The target is a type II toxin-antitoxin system RelE/ParE family toxin from Alphaproteobacteria, or possibly one domain of it.

Target sequence: MDAPGHTVAETPAFIADCKDEGVSDVERAAIVNAVAANPKVGDLVQGSGGVFKRRFAGRGKGKSGGWRVMIAYVGEDRPAYLLALLGKGTRANFDADEIKAMRELTSELKKAKRAAKD

Starting binder: MSLEEFIEAAEALHAFAKKNRGKSVEEVRKEIKKKDFPPILKDVEVEELIPKKGVLFLFIDEDGTLRIRVVN

Co-folded model of the target and the binder:
């Protein structure tokens, strides 16, 4: 039960989203722990190059009242990056510009890994 | 802080955590060299850099300072 978890990096945007949605410190820690245990849980966003959308239960009952977390996973030996937290009422689909931004981000993350191997 | 700087910090801390997994704080403190980290990490407490069992994560706090939380 104390197996090593994955490194998880909370981006400024994710932290701001948590504040906007009223996510408690306990709830945020639970999200981070869940992602650290398996960063590839969720639905891959088509065209994003490695961004997963994972649902988490909120304070309400059932998953429909909870949050969705966007996670960039670009390799087994890399941090998982928490990119955003989306609450109730957020649209279900991403537009082309948002998917392009995700792809640019995952491309930059992959490029950084190549540089670090030097 | 730019996205590139954040990524550099996250990658460096990930590599450091994997290299030092299972070591005691005393062992890591003897070997740690702040110059081996990107400059954005120079003000981070050594205790925050030392890996323990569990999850290591980075975040930016309210004042824009990069912080590290270890989740046990």
């Amino acid at each position: 039960m104390d197996a090593p978890g994955h490194t998880v990096a909370e981006t400024p945007a994710f932290i701001a989203d948590c504040k906007d949605e009223g996510v408690s410190d306990v709830e945020r820690a639970a999200i981070v722990n869940a992602v650290a245990a398996n960063p590839k849980v969720g639905d891959l966003v088509q065209g994003s190059g490695g961004v997963f959308k994972r649902r988490f239960a909120g304070r309400g009952k059932g998953k429909s009242g909870g949050w969705r977390v966007m996670i960039a996973y670009v390799g087994e030996d890399r941090p998982a990056y928490l990119l955003a937290l989306l609450g109730k009422g957020t649209r279900a689909n991403f537009d082309a510009d948002e998917i392009k931004a995700m792809r640019e981000l995952t491309s930059e993350l992959k490029k950084a890994k190549r540089a670090a191997k030097d | 802080m730019s996205l590139e700087e954040f990524i550099e910090a996250a990658e460096a801390l990930h590599a450091f955590a994997k290299k030092n997994r299972g070591k005691s704080v005393e062992e890591v403190r003897k070997e740690i060299k702040k110059k081996d980290f990107p400059p954005i990490l120079k003000d981070v407490e050594v205790e925050e850099l030392i890996p323990k069992k569990g999850v290591l994560f980075l975040f930016i706090d309210e004042d824009g300072t990069l912080r590290i939380r270890v989740v046990n």

None of these binders has been made or tested, and every structure and effect on binding is a prediction.

## Round 1: Position 14

H14->D leaves predicted affinity about level. In the binder's first helix, H14 hydrogen-bonds to target T7 and the backbone of D77, and lies against the D77–P79 loop. The shorter aspartate keeps the T7 bond and the P79 contact but lets go of D77 and R78. A new salt bridge from binder E62 to target K19 may offset the loss. The starting binder remains the template.

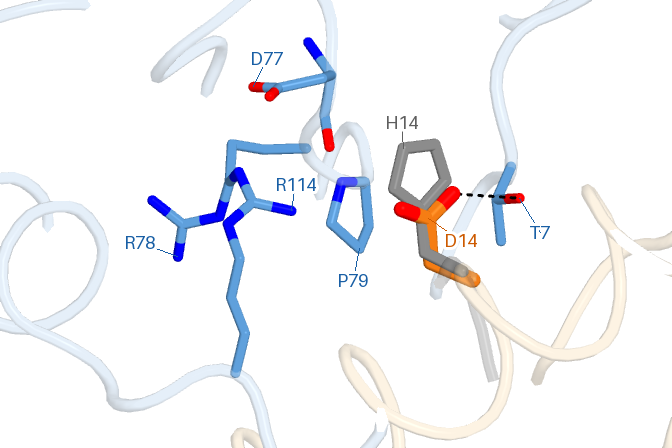
H14->D beside target T7, D77, R78 and P79, with the old side chain gray, the new one orange and target residues blue. Dashes in these pictures mark polar contacts in a single prediction; the text counts only contacts that most of the models share.

## Round 2: The first strand

L56->V/L58->A/I60->D ranks about the same as the template and is not kept. The binder's first strand pairs with the target's through backbone hydrogen bonds, L56 to V8 and L58 to V8 and E10, while I60 rests on target P12. The variant loses these contacts, although A58 lies against target E10. The contacts do not explain why this costs so little.

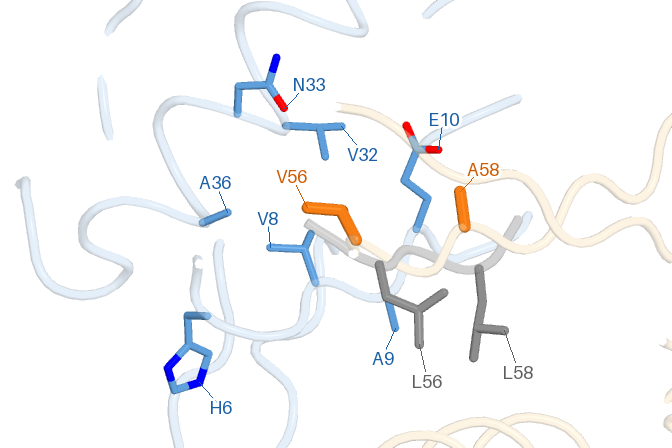
L56->V/L58->A near target H6, V8, A9, E10 and N33.

## Round 3: Position 56

L56->Y makes no appreciable difference to the score. Tyrosine preserves the strand pairing with target V8 and adds a hydrogen bond from its backbone to target T7. The position evidently has room for a ring, but the template keeps leucine.

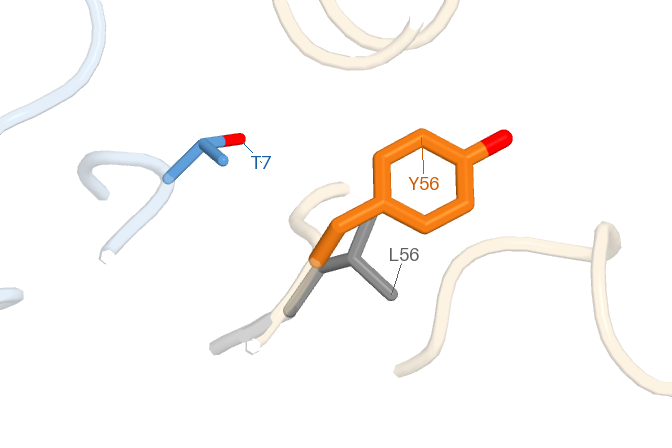
L56->Y next to target T7.

## Round 4: Positions 7, 21 and 58

With I7->M/R21->Q/L58->H, predicted affinity holds steady. The longer methionine extends the first helix's contact from target L109 to E108 and A112. In a binder loop, Q21 only grazes target P4, where arginine lay against it, and H58 gives up leucine's strand pairing. The binder shifts, so gains and losses may cancel. The template stands.

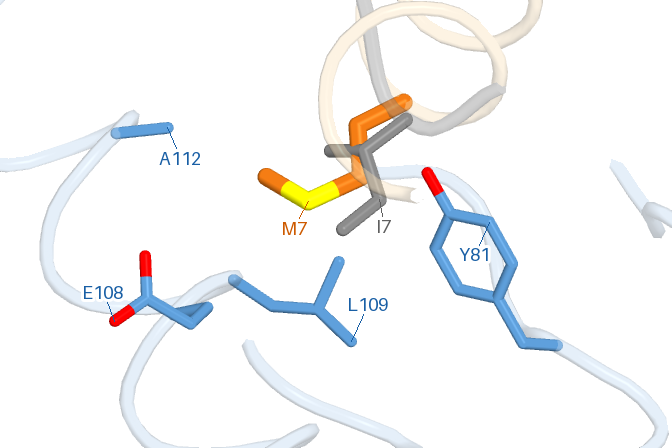
I7->M among target Y81, E108, L109 and A112.

## Round 5: Position 14

H14->R ranks far worse, and the binder can no longer be placed reliably on the target. Histidine fits between target T7 and the D77–P79 loop. Since the smaller aspartate is tolerated on this template, arginine may be too long for the site, or its charge may sit poorly near target R78.

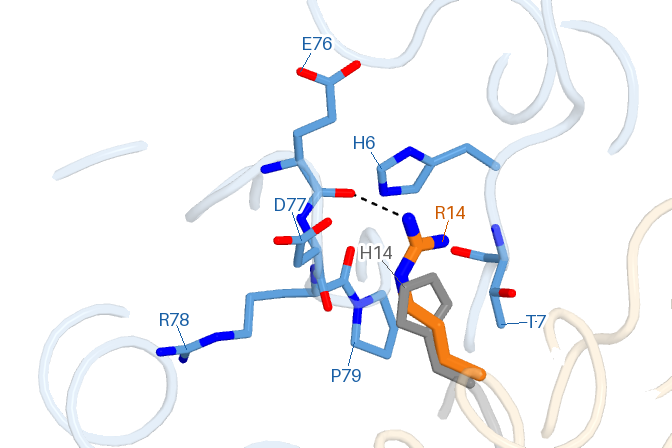
H14->R with target H6, T7 and E76 through P79.

## Round 6: Positions 6, 10 and 62

F6->L/A10->Q/E62->Y is much inferior by the score and yields no dependable complex. In the template's first helix, F6 covers target A9, E10, T11 and Y81, and A10 sits against Y81. Loop residue E62 only brushes target K19. Losing the broad ring or crowding the alanine's space could unseat the helix, but no one swap can be singled out.

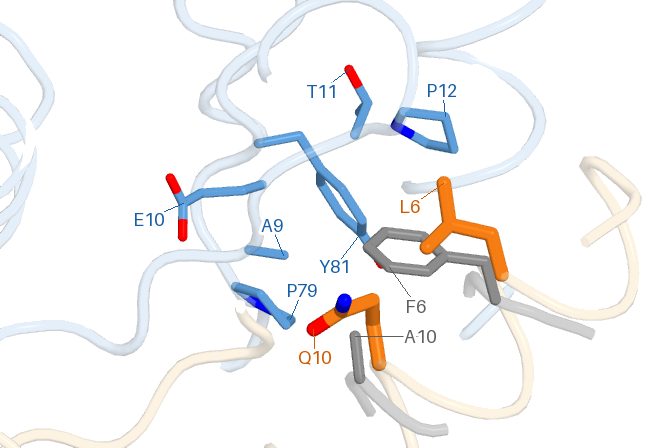
F6->L/A10->Q facing target A9 through P12, P79 and Y81.

## Round 7: Positions 18, 56 and 71

Predicted affinity rises sharply with K18->R/L56->F/V71->P, which becomes the template. On the first helix, R18 lies against target D77, where lysine made a salt bridge. F56 retains the pairing with target V8 and adds a backbone hydrogen bond to T7. P71, like valine, hardly reaches target N33, but neighboring binder N72 now contacts that residue and hydrogen-bonds to it. Binder E62 also bridges to target K19.

The T7 bond and K19 bridge both appear in round 3 without benefit, so they seem insufficient alone. Proline may help by stiffening the binder's tail, but the gain belongs to the three swaps together.

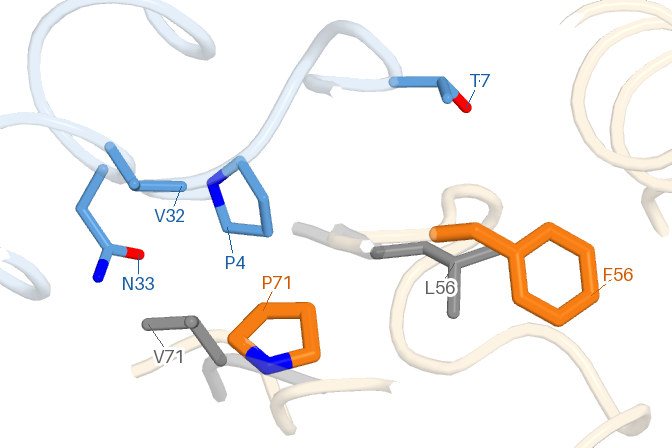
L56->F/V71->P with target P4, T7, V32 and N33.

## Round 8: The first strand

F56->Q/L58->E/I60->W ranks far worse than the new template. The old residues pair with target V8 and E10 and rest on A9 and P12, whereas none of their replacements holds a lasting contact. The binder moves, and R69 of its second strand pairs with target V8 instead. Two polar side chains and a bulky tryptophan plausibly favor this different alignment.

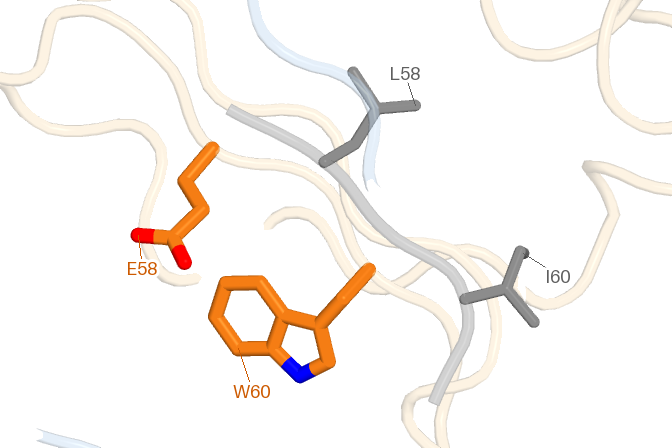
L58->E/I60->W, with the old binder laid onto the new pose and no target residue near enough to be drawn.

## Round 9: Positions 10, 14 and 56

A10->F/H14->I/F56->L brings a steep fall in predicted affinity and leaves the binding mode uncertain. Binder A10 sits against target P79 and Y81, where a ring may not fit. Isoleucine cannot supply the side-chain hydrogen bonding available to H14 near target T7 and D77. Leucine at 56 pairs with target V8 in the starting design, which makes the helix swaps the likelier causes.

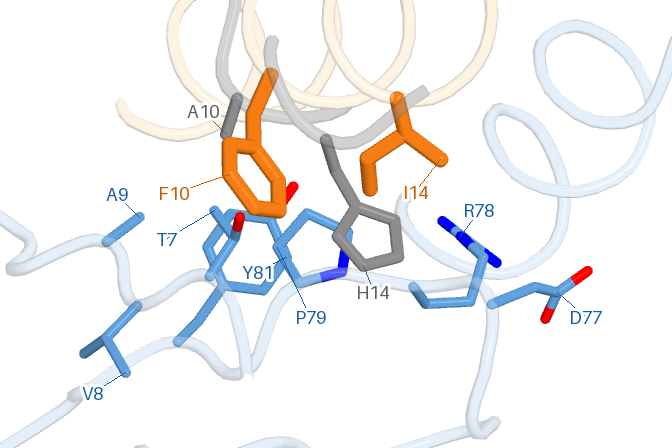
A10->F/H14->I laid onto the template's pose, near target T7, D77, P79 and Y81.

## Round 10: Position 11

E11->A is superior by the score and is carried forward as the template. The glutamate, on the first helix, forms a salt bridge with target R78 and a hydrogen bond with Y81. Alanine gives up both and only skims the surrounding residues. However, the backbone of binder I7 now bonds to target Y81, binder A15 meets target R114, and binder R18 bonds to the backbone of target E76.

A few contacts lapse, including the bond from binder H14 to target D77. Removing the long side chain seems to let the helix settle better, which can be worth more than a salt bridge.

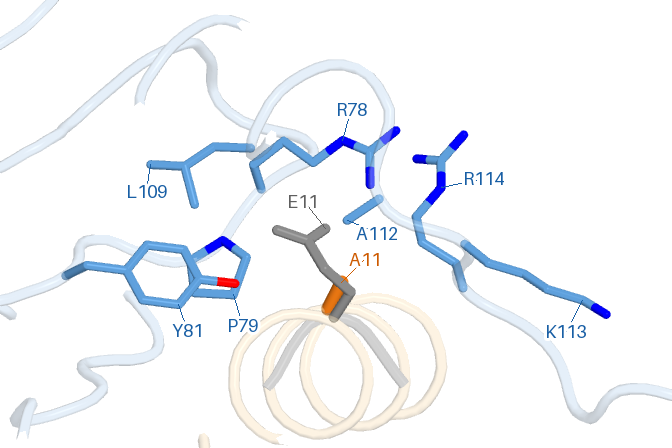
E11->A amid target R78, P79, Y81 and A112 through R114.

## Round 11: Positions 12, 53 and 69

A12->S/K53->L/R69->Y ranks much worse. Helix residue A12 lies against target R114, a contact that serine loses. Loop residue K53 has only a faint contact with target P4, and leucine has none that persists. On the second strand, R69 forms a salt bridge with target E10, which uncharged tyrosine cannot replace. That is the most conspicuous loss, though this round does not isolate it.

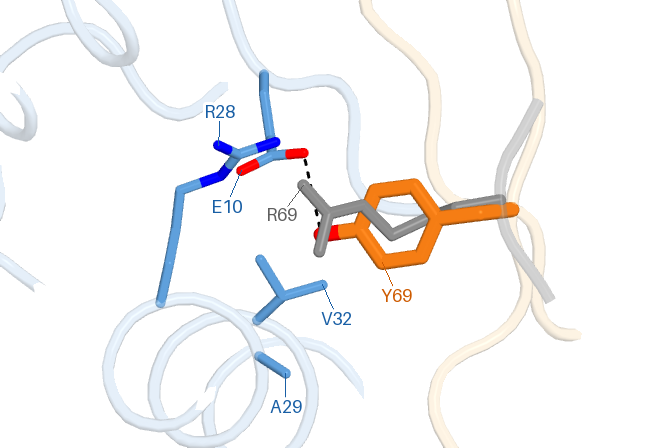
R69->Y near target E10, R28, A29 and V32.

## Round 12: Position 14

H14->D, applied to the current template, makes predicted affinity fall steeply. Here histidine touches target H6, T7 and D77 through P79, and hydrogen-bonds to T7 and the backbone of E76. Aspartate retains only T7 and P79, and binder F56 loses its bond to T7 as well.

The same swap is neutral in round 1. The resettled helix may depend more on histidine, so tolerance on one template need not transfer to another.

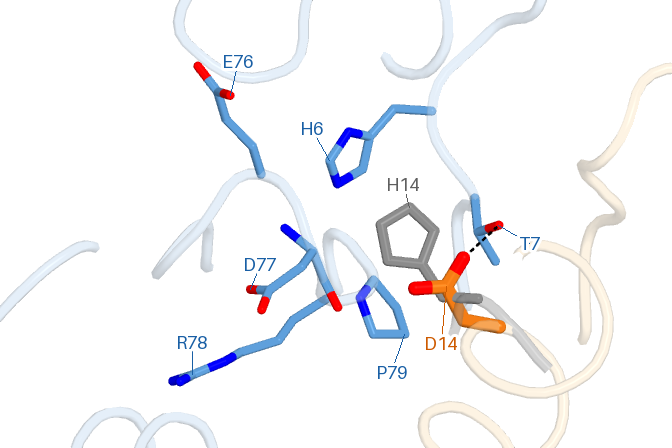
H14->D beside target H6, T7 and E76 through P79.

## Round 13: Positions 8, 11 and 53

E8->L/A11->K/K53->L is far inferior by the score, and no trustworthy pose emerges. In the template, binder E8 is only loosely near target A112 and K113, as binder K53 is near target P4. Lysine at 11 would put a long, positive side chain among target R78, K113 and R114. Crowding and repulsion there are plausible causes, although the other swaps may contribute.

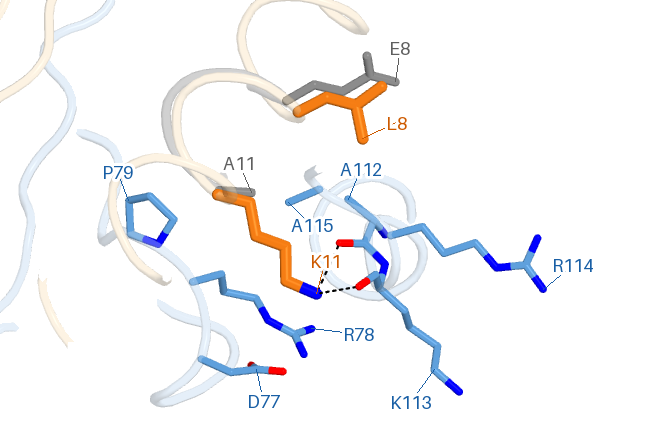
E8->L/A11->K near target D77 through P79 and A112 through A115.

## Round 14: Positions 11, 18 and 36

Predicted affinity falls a long way with A11->E/R18->K/D36->P. The two reversions restore salt bridges to target R78 and D77, but the hydrogen bonds from binder I7 to target Y81 and binder R18 to target E76 disappear. In a binder loop, D36 makes a backbone hydrogen bond with target A116, and proline, which lacks an amide hydrogen, makes no lasting contact. The result agrees with round 10, but all three swaps may share in it.

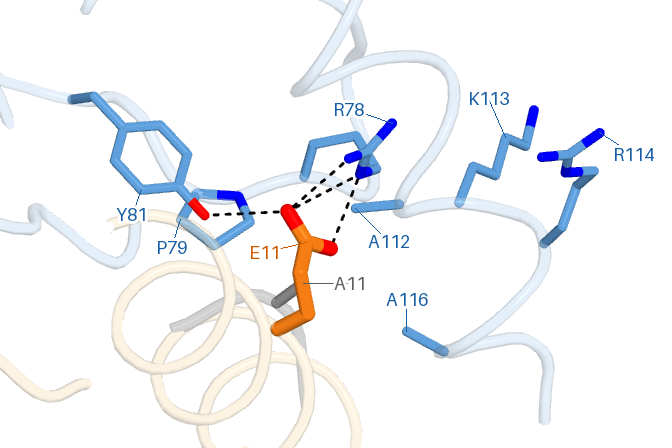
A11->E among target R78, P79, Y81, K113 and R114.

## Round 15: Position 53

K53->R leaves the ranking essentially unchanged, and lysine stays. This loop residue is at the edge of the interface, just reaching target P4. Arginine keeps the charge and also grazes target D2, apparently too lightly to matter.

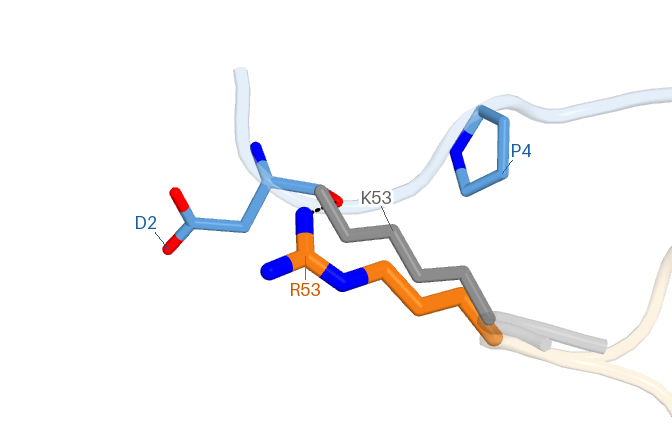
K53->R near target D2 and P4.

## Round 16: Position 69

R69->Y alone ranks far worse. The salt bridge to target E10 goes, and tyrosine finds no steady partner. Contacts from the binder's first helix to target E76, P79 and R114 also lapse, suggesting that arginine helps position the whole binder. Relief from the like charge of nearby target R28 does not compensate. This swap could by itself account for round 11.

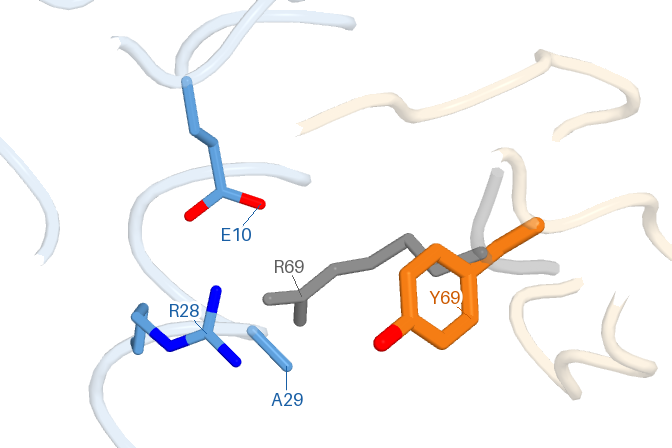
R69->Y beside target E10, R28 and A29.

## What the target wants

The best design comes from round 10 and carries E11->A/K18->R/L56->F/V71->P. It ranks far better than the starting binder, and its interface is predicted with confidence.

Final binder: MSLEEFIEAAAALHAFARKNRGKSVEEVRKEIKKKDFPPILKDVEVEELIPKKGVFFLFIDEDGTLRIRVPN

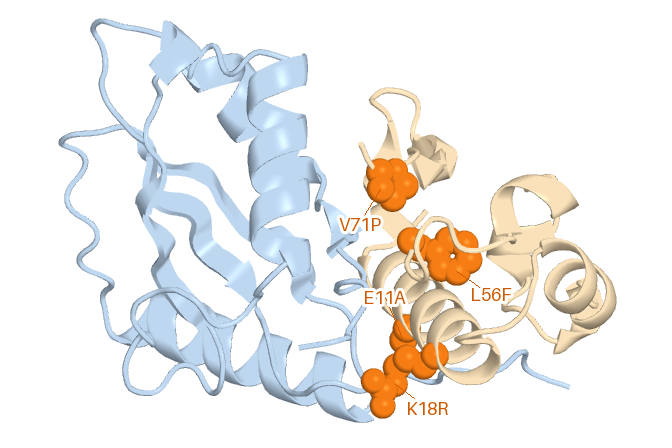
The whole final complex, with the target pale blue, the binder pale orange and the side chains that differ from the start as orange spheres.

The predictions favor a helix and a strand working together. On the binder's helix, nonpolar F6 covers target A9 through T11, and I7 meets target Y81 and L109. Small residues suit binder positions 10 and 11, with the direct evidence at 11. Histidine is preferred at 14, between target T7 and the E76–P79 loop.

On the strand, the favored design has nonpolar residues from 56 to 60, pairing by backbone with target V8 and E10 and covering P12, I15 and V32, although some swaps there are tolerated. Binder R69 supplies a valuable positive charge opposite target E10. Binder R18, F56 and P71 are supported as a group.

The predictions argue against long charged residues at binder position 11, arginine or aspartate at 14, and tyrosine at 69. Less certainly, since these swaps come only in combinations, they disfavor enlarging A10 and rebuilding the strand with polar and bulky residues together.